The target is a bacterial nucleotidyltransferase domain-containing protein.

Target sequence: MAVQERRGKTYPIRFTTEEALSRILPLLEQDRRIENAYLFGSRTRKTGHSADIDIAISTVQNFSWEDYYPLYGKLSKILHSDRIDLVWMNEADPILCFEIFKNGKILFYRDPDRLNDFELKYKKRYYDYVLYLNKRRRNREVGL

Starting nanobody, numbered sequentially rather than by an antibody scheme: EVQLVESGGGLVQAGGSLRLSCVASGITVRDSQLAWYRQPPGNERDWVATIVDDITLYADSVKGRFTVSRDNAKNTLYLQMNSLEPEDTATYYCWDYNNRIWGQGTLVTVSS

All structures and changes in binding described here are computed predictions, not measurements.

Variant 1 carries Asp54Glu, at a position in the binder's CDR2 loop that has no steady contact with the target. Would you expect this mutation to destabilise the complex?

Prediction: No, stability likely stays about the same, and the starting design remains the parent. Glu54 only grazes target Glu18, so a longer side chain of the same charge probably changes little here.

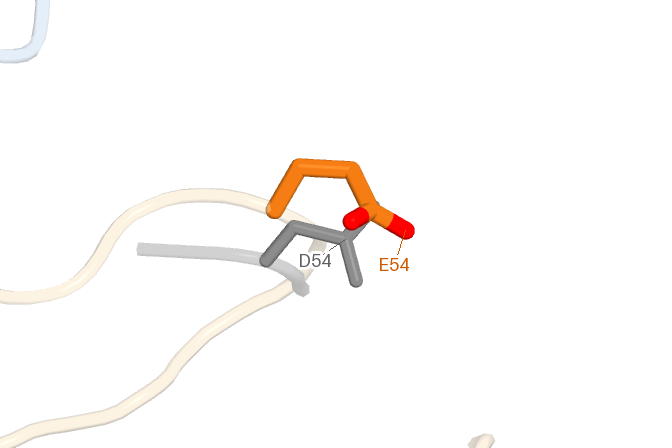
Asp54Glu, with the old side chain in gray and the new in orange; target residues, blue in close-ups, are too distant to appear here. In every panel, a dashed line is a polar contact in that particular model; the text follows the consensus of the predictions, so the two can differ.

Variant 2 carries Thr56Lys/Leu57Val in CDR2. Binder Thr56 brushes target Glu18, while Leu57 rests against target Leu21, Leu25 and Leu107. Is predicted binding gained or reduced?

Prediction: Gained, and this variant becomes the parent. Lys56 still only brushes Glu18, and Val57 keeps Leu21 and Leu25 but no longer reaches Leu107. A compact hydrophobic residue may fit these helical leucines better, though this variant cannot separate the two mutations.

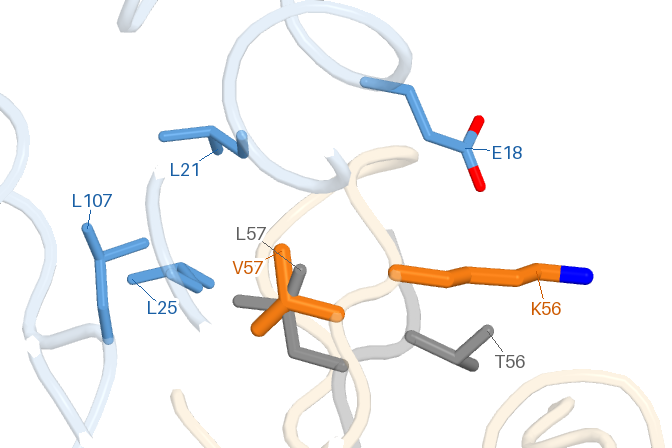
Thr56Lys/Leu57Val with target Glu18, Leu21, Leu25 and Leu107.

Variant 3 carries Thr50Val. In the parent, this CDR2 threonine hydrogen-bonds to the backbone of target Leu107. Which is expected to bind more tightly, variant or parent?

Prediction: The parent, by a wide margin. The variant cannot be placed on the target with confidence. Valine is close to threonine in shape but has no hydroxyl, which suggests that the hydrogen bond matters.

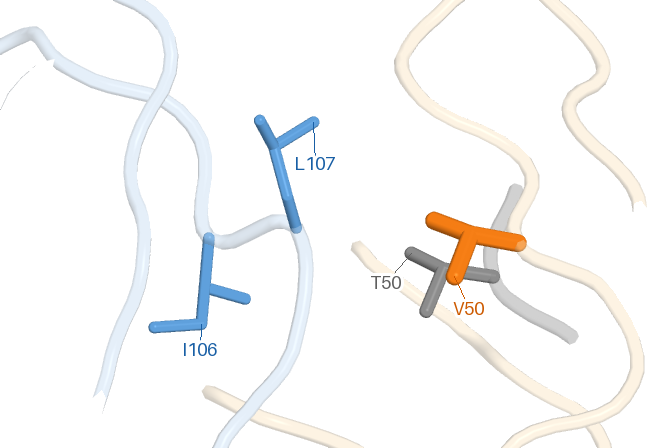
Thr50Val with target Ile106 and Leu107.

Variant 4 carries Trp95Val in CDR3, where the tryptophan lies against target Tyr109 and Pro112. For binding, is this an upgrade or a downgrade?

Prediction: A large upgrade, and the variant is the new parent. Val95 makes only slight contact with Tyr109, but its neighbours rearrange. Binder Tyr97 gains packing and a backbone hydrogen bond at target Leu107 while giving up target Leu115 and Glu119. Binder Ile55 now meets target Glu18, and binder Tyr37 loses its packing against Tyr109. Removing the bulky ring may let CDR3 settle better along the target's strand.

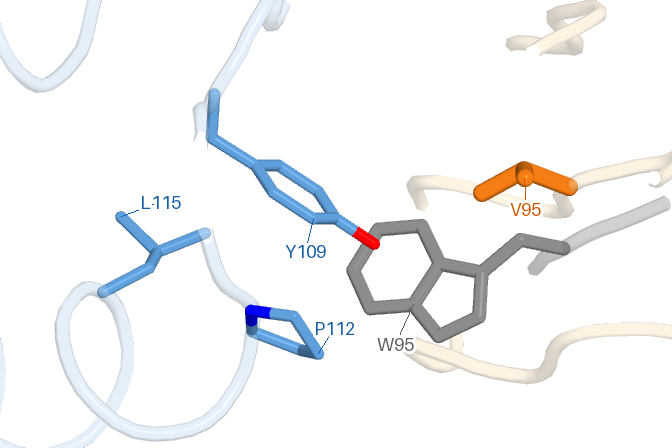
Trp95Val with target Tyr109, Pro112 and Leu115.

Variant 5 carries Lys56His/Arg100Trp. The backbone of binder Lys56 hydrogen-bonds to target Glu18. Arg100, in CDR3, touches target Ile106 and Leu115, hydrogen-bonds to Asn116 and forms a salt bridge with Glu119. A colleague expects weaker binding than the parent's; do you agree?

Prediction: Yes, binding is modelled as weaker, and the parent stays. His56 adds a hydrogen bond to Glu18. Trp100 lies against Leu115, Asn116 and Glu119 without arginine's polar bonds. Their loss is a plausible cause, although neither mutation is tested alone.

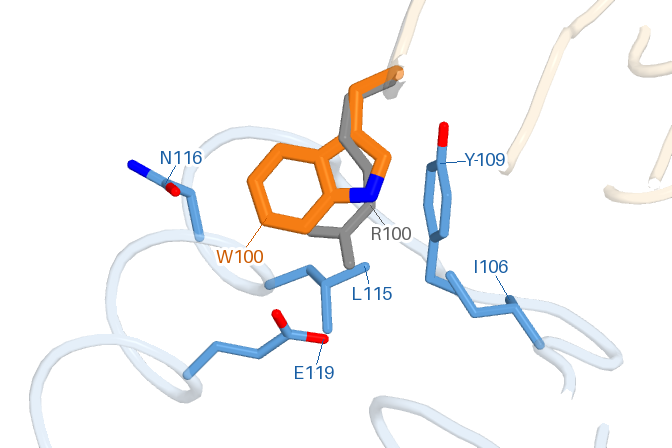
Arg100Trp with target Ile106, Tyr109, Leu115, Asn116 and Glu119.

Variant 6 carries Tyr97Lys. This CDR3 tyrosine sits against target Ile106, Leu107 and Tyr109 and hydrogen-bonds to the Leu107 backbone. Would you expect the mutation to destabilise the complex?

Prediction: Yes, likely severely, so the parent is kept. No reliable binding arrangement emerges. The target surface here is largely hydrophobic and probably offers little to compensate for pulling a charged group out of water.

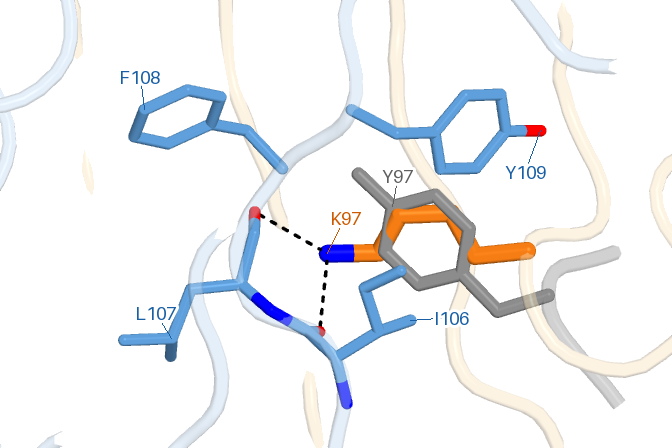
Tyr97Lys with target Ile106, Leu107, Phe108 and Tyr109.

Variant 7 carries Asp53Asn/Val95Thr. Binder Asp53, in CDR2, lies against target Lys105 and forms a salt bridge with it, while Val95 just reaches target Tyr109. Is predicted binding gained or reduced?

Prediction: Neither; it is about unchanged, and the parent stays. Asn53 trades the salt bridge for a hydrogen bond to the backbone of target Thr44. Thr95 hydrogen-bonds to Tyr109 as binder Trp102 stops doing so, and binder Ile55 loses target Leu21. These gains and losses may roughly cancel.

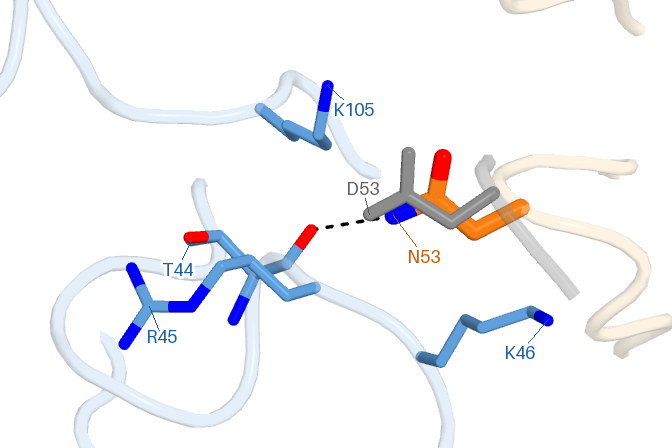
Asp53Asn with target Thr44, Arg45, Lys46 and Lys105.

Variant 8 carries Tyr58Phe/Tyr97Lys. Binder Tyr58, in CDR2, skims target Pro26, and Tyr97 contacts target Ile106, Leu107 and Tyr109. Compare this variant with the parent: which should bind more tightly?

Prediction: The parent, by far. Phe58 skims Pro26 just as tyrosine does. Lys97 touches Ile106 and Tyr109 and hydrogen-bonds to the Ile106 backbone, but loses Leu107. Since Tyr97Lys alone also causes a large setback, it is the likely cause here.

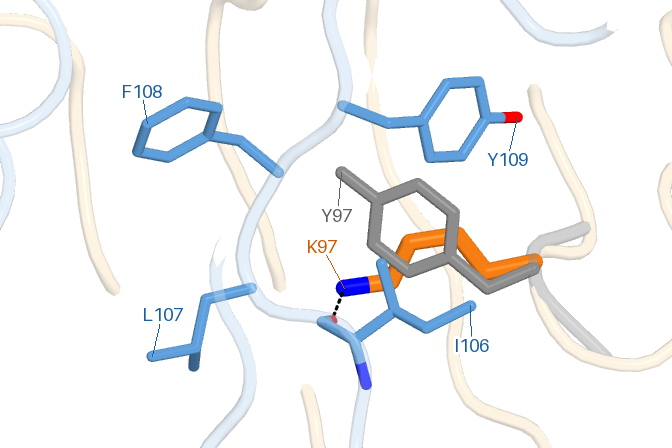
Tyr97Lys beside the target stretch from Ile106 to Tyr109.

Variant 9 carries Tyr97Glu/Arg100Tyr. Binder Tyr97 lies along target Ile106, Leu107 and Tyr109, while Arg100 touches target Ile106 and Leu115 and bonds to Asn116 and Glu119. For binding, is this an upgrade or a downgrade?

Prediction: A steep downgrade, and neither mutation is kept. The modelled complex is too uncertain to assign contacts. Placing a charge on hydrophobic surface and removing the salt bridge to Glu119 could both contribute.

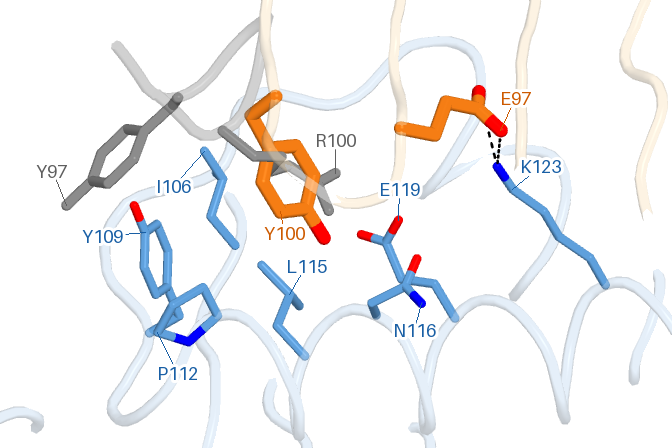
Tyr97Glu/Arg100Tyr with target Ile106, Tyr109, Pro112, Leu115, Asn116, Glu119 and Lys123.

Variant 10 carries Thr50Glu/Asp53Lys. Binder Thr50 hydrogen-bonds to the backbone of target Leu107, and Asp53 pairs with target Lys105. Is it true, as a colleague predicts, that this variant binds more poorly than the parent?

Prediction: Yes, computed binding is much poorer, and the parent stands. The variant finds no convincing position on the target. Glutamate probably cannot replace threonine's short hydrogen-bond donor, and Lys53 may repel Lys105, but their shares of the loss are unknown.

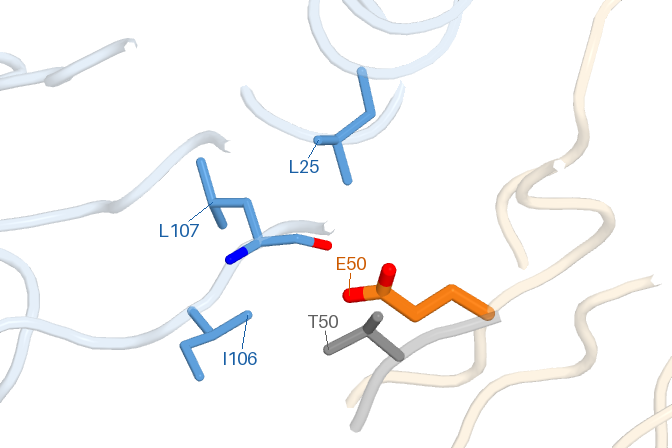
Thr50Glu with target Leu25, Ile106 and Leu107.

Variant 11 carries Asp53Trp, replacing the binder's salt-bridge partner for target Lys105. Would you expect it to destabilise the complex?

Prediction: Yes, the complex is likely destabilised, and the parent is retained. Trp53 spreads over target Leu39, Thr44 and Lys105, but the salt bridge is gone and binder Trp102 loses target Pro112. The added bulk may shift the binder while supplying no polar bond in return.

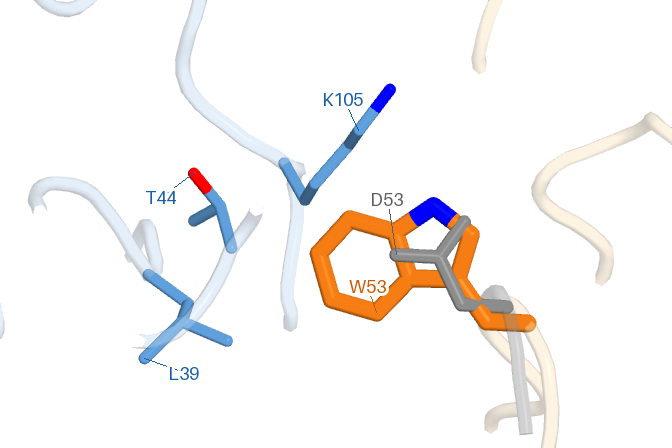
Asp53Trp with target Leu39, Thr44 and Lys105.

Variant 12 carries Tyr97Leu. The parent's tyrosine contacts target Ile106, Leu107 and Tyr109, with a hydrogen bond to the Leu107 backbone. Is predicted binding gained or reduced?

Prediction: Gained, and this variant becomes the parent. Leu97 keeps Ile106 and Tyr109 but lets go of Leu107. Binder Arg100 gains packing against target Tyr109 and Pro112, while binder Ile55 loses target Leu21. Taken with the charged replacements, this suggests that hydrophobic fit matters more at position 97 than the hydrogen bond does.

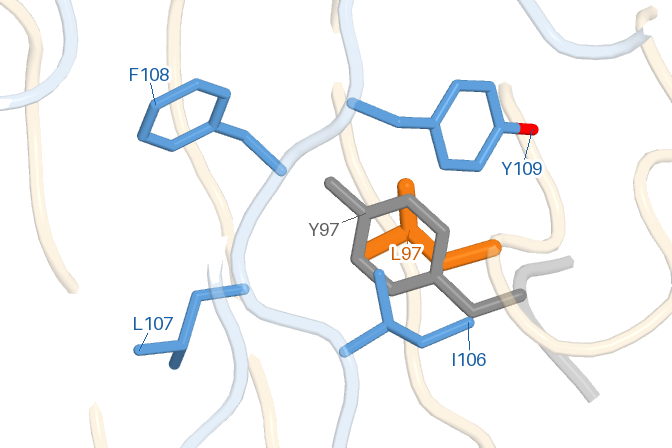
Tyr97Leu with target Ile106, Leu107, Phe108 and Tyr109.

Variant 13 carries Val57Asn, where the binder's valine nestles against target Leu21 and Leu25. Which is expected to bind more tightly, variant or parent?

Prediction: The parent, by a large margin. Asn57 keeps Leu25 and hydrogen-bonds to the backbone of target Ser22, but loses Leu21. Binder Thr50, Val52 and Ile55 lose packing against target Leu107, Lys105 and Thr17 respectively, although binder Asp60 gains some against target Gln30. A polar amide seems ill suited to this leucine patch and may unsettle much of CDR2.

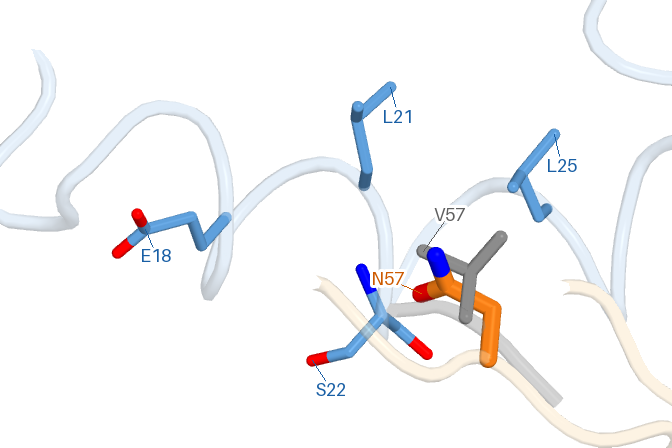
Val57Asn with target Glu18, Leu21, Ser22 and Leu25.

Variant 14 carries Lys56Thr, restoring the starting residue at a binder position whose backbone hydrogen-bonds to target Glu18. For binding, is this an upgrade or a downgrade?

Prediction: Neither; it is a sideways move, and the parent keeps Lys56. Thr56 makes the same backbone bond, which needs no particular side chain. This points to Leu57Val as the likelier source of the gain in variant 2, though the surrounding design has since changed.

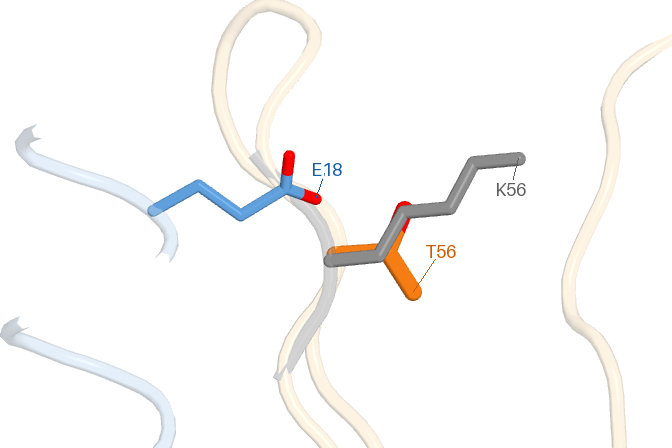
Lys56Thr with target Glu18.

Variant 15 carries Ile55Leu/Lys56His. Binder Ile55 leans on target Thr17 and Glu18, and Lys56 bonds to Glu18 through its backbone. A colleague expects poorer binding than the parent's; what is your view?

Prediction: Binding is modelled as comparable, and the parent stays. Leu55 keeps both contacts, as might be expected of so similar a residue. His56 adds a hydrogen bond to Glu18 without evident benefit, perhaps because water competes for it.

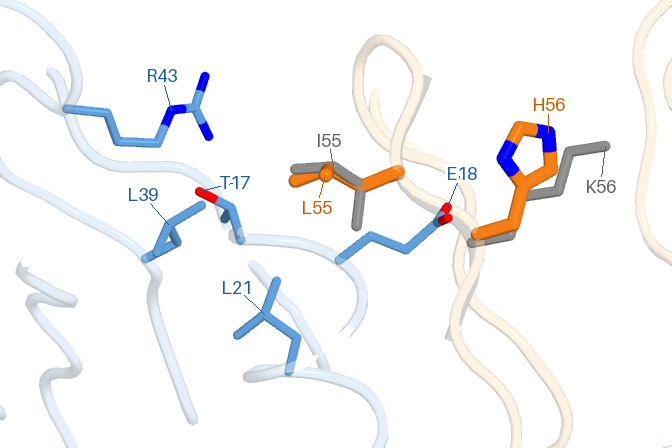
Ile55Leu/Lys56His with target Thr17, Glu18, Leu21, Leu39 and Arg43.

The best design overall is variant 12, which carries Thr56Lys/Leu57Val/Trp95Val/Tyr97Leu. It is predicted to bind far better than the starting nanobody, and its interface is modelled with confidence.

Final sequence: EVQLVESGGGLVQAGGSLRLSCVASGITVRDSQLAWYRQPPGNERDWVATIVDDIKVYADSVKGRFTVSRDNAKNTLYLQMNSLEPEDTATYYCVDLNNRIWGQGTLVTVSS

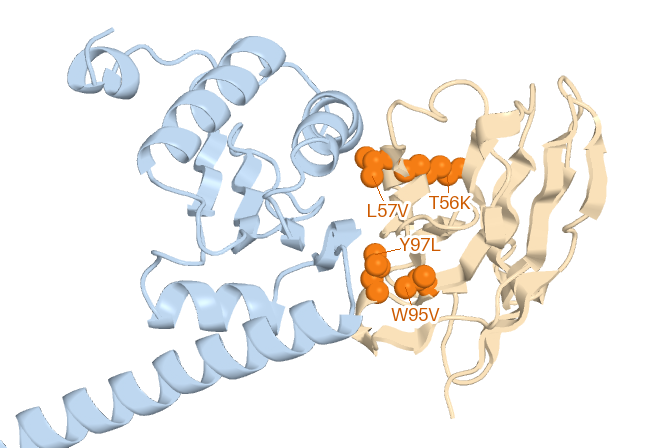
The final complex, with the target in pale blue, the binder in pale orange and the side chains that differ from the start as orange spheres.

The predictions favor a binder that covers the target's strand from Lys105 to Tyr109 and the neighbouring helices with modestly sized hydrophobic residues and a few well-placed polar groups. On the binder, that means valine at 57 against target Leu21 and Leu25, leucine at 97 against target Ile106 and Tyr109, and a small residue such as valine at 95. They also favor keeping binder Thr50 for its hydrogen bond to the target's Leu107 backbone, and probably Arg100 for its bonds to target Asn116 and Glu119, though that arginine is never changed alone.

Binder position 53 appears to suit a small polar residue, while 54, 55 and 56 tolerate the replacements tried. Binder Gln33, Tyr37, Trp47, Val52, Asp60, Lys63 and Trp102 also contact the target in the final model, but their importance is untested.

The predictions argue against a charge at binder position 97, a polar amide at 57, tryptophan at 53 or 95, and loss of the hydroxyl at 50. On this target they favor side chains that match the size and polarity of the facing surface over those that simply add a contact or a hydrogen bond.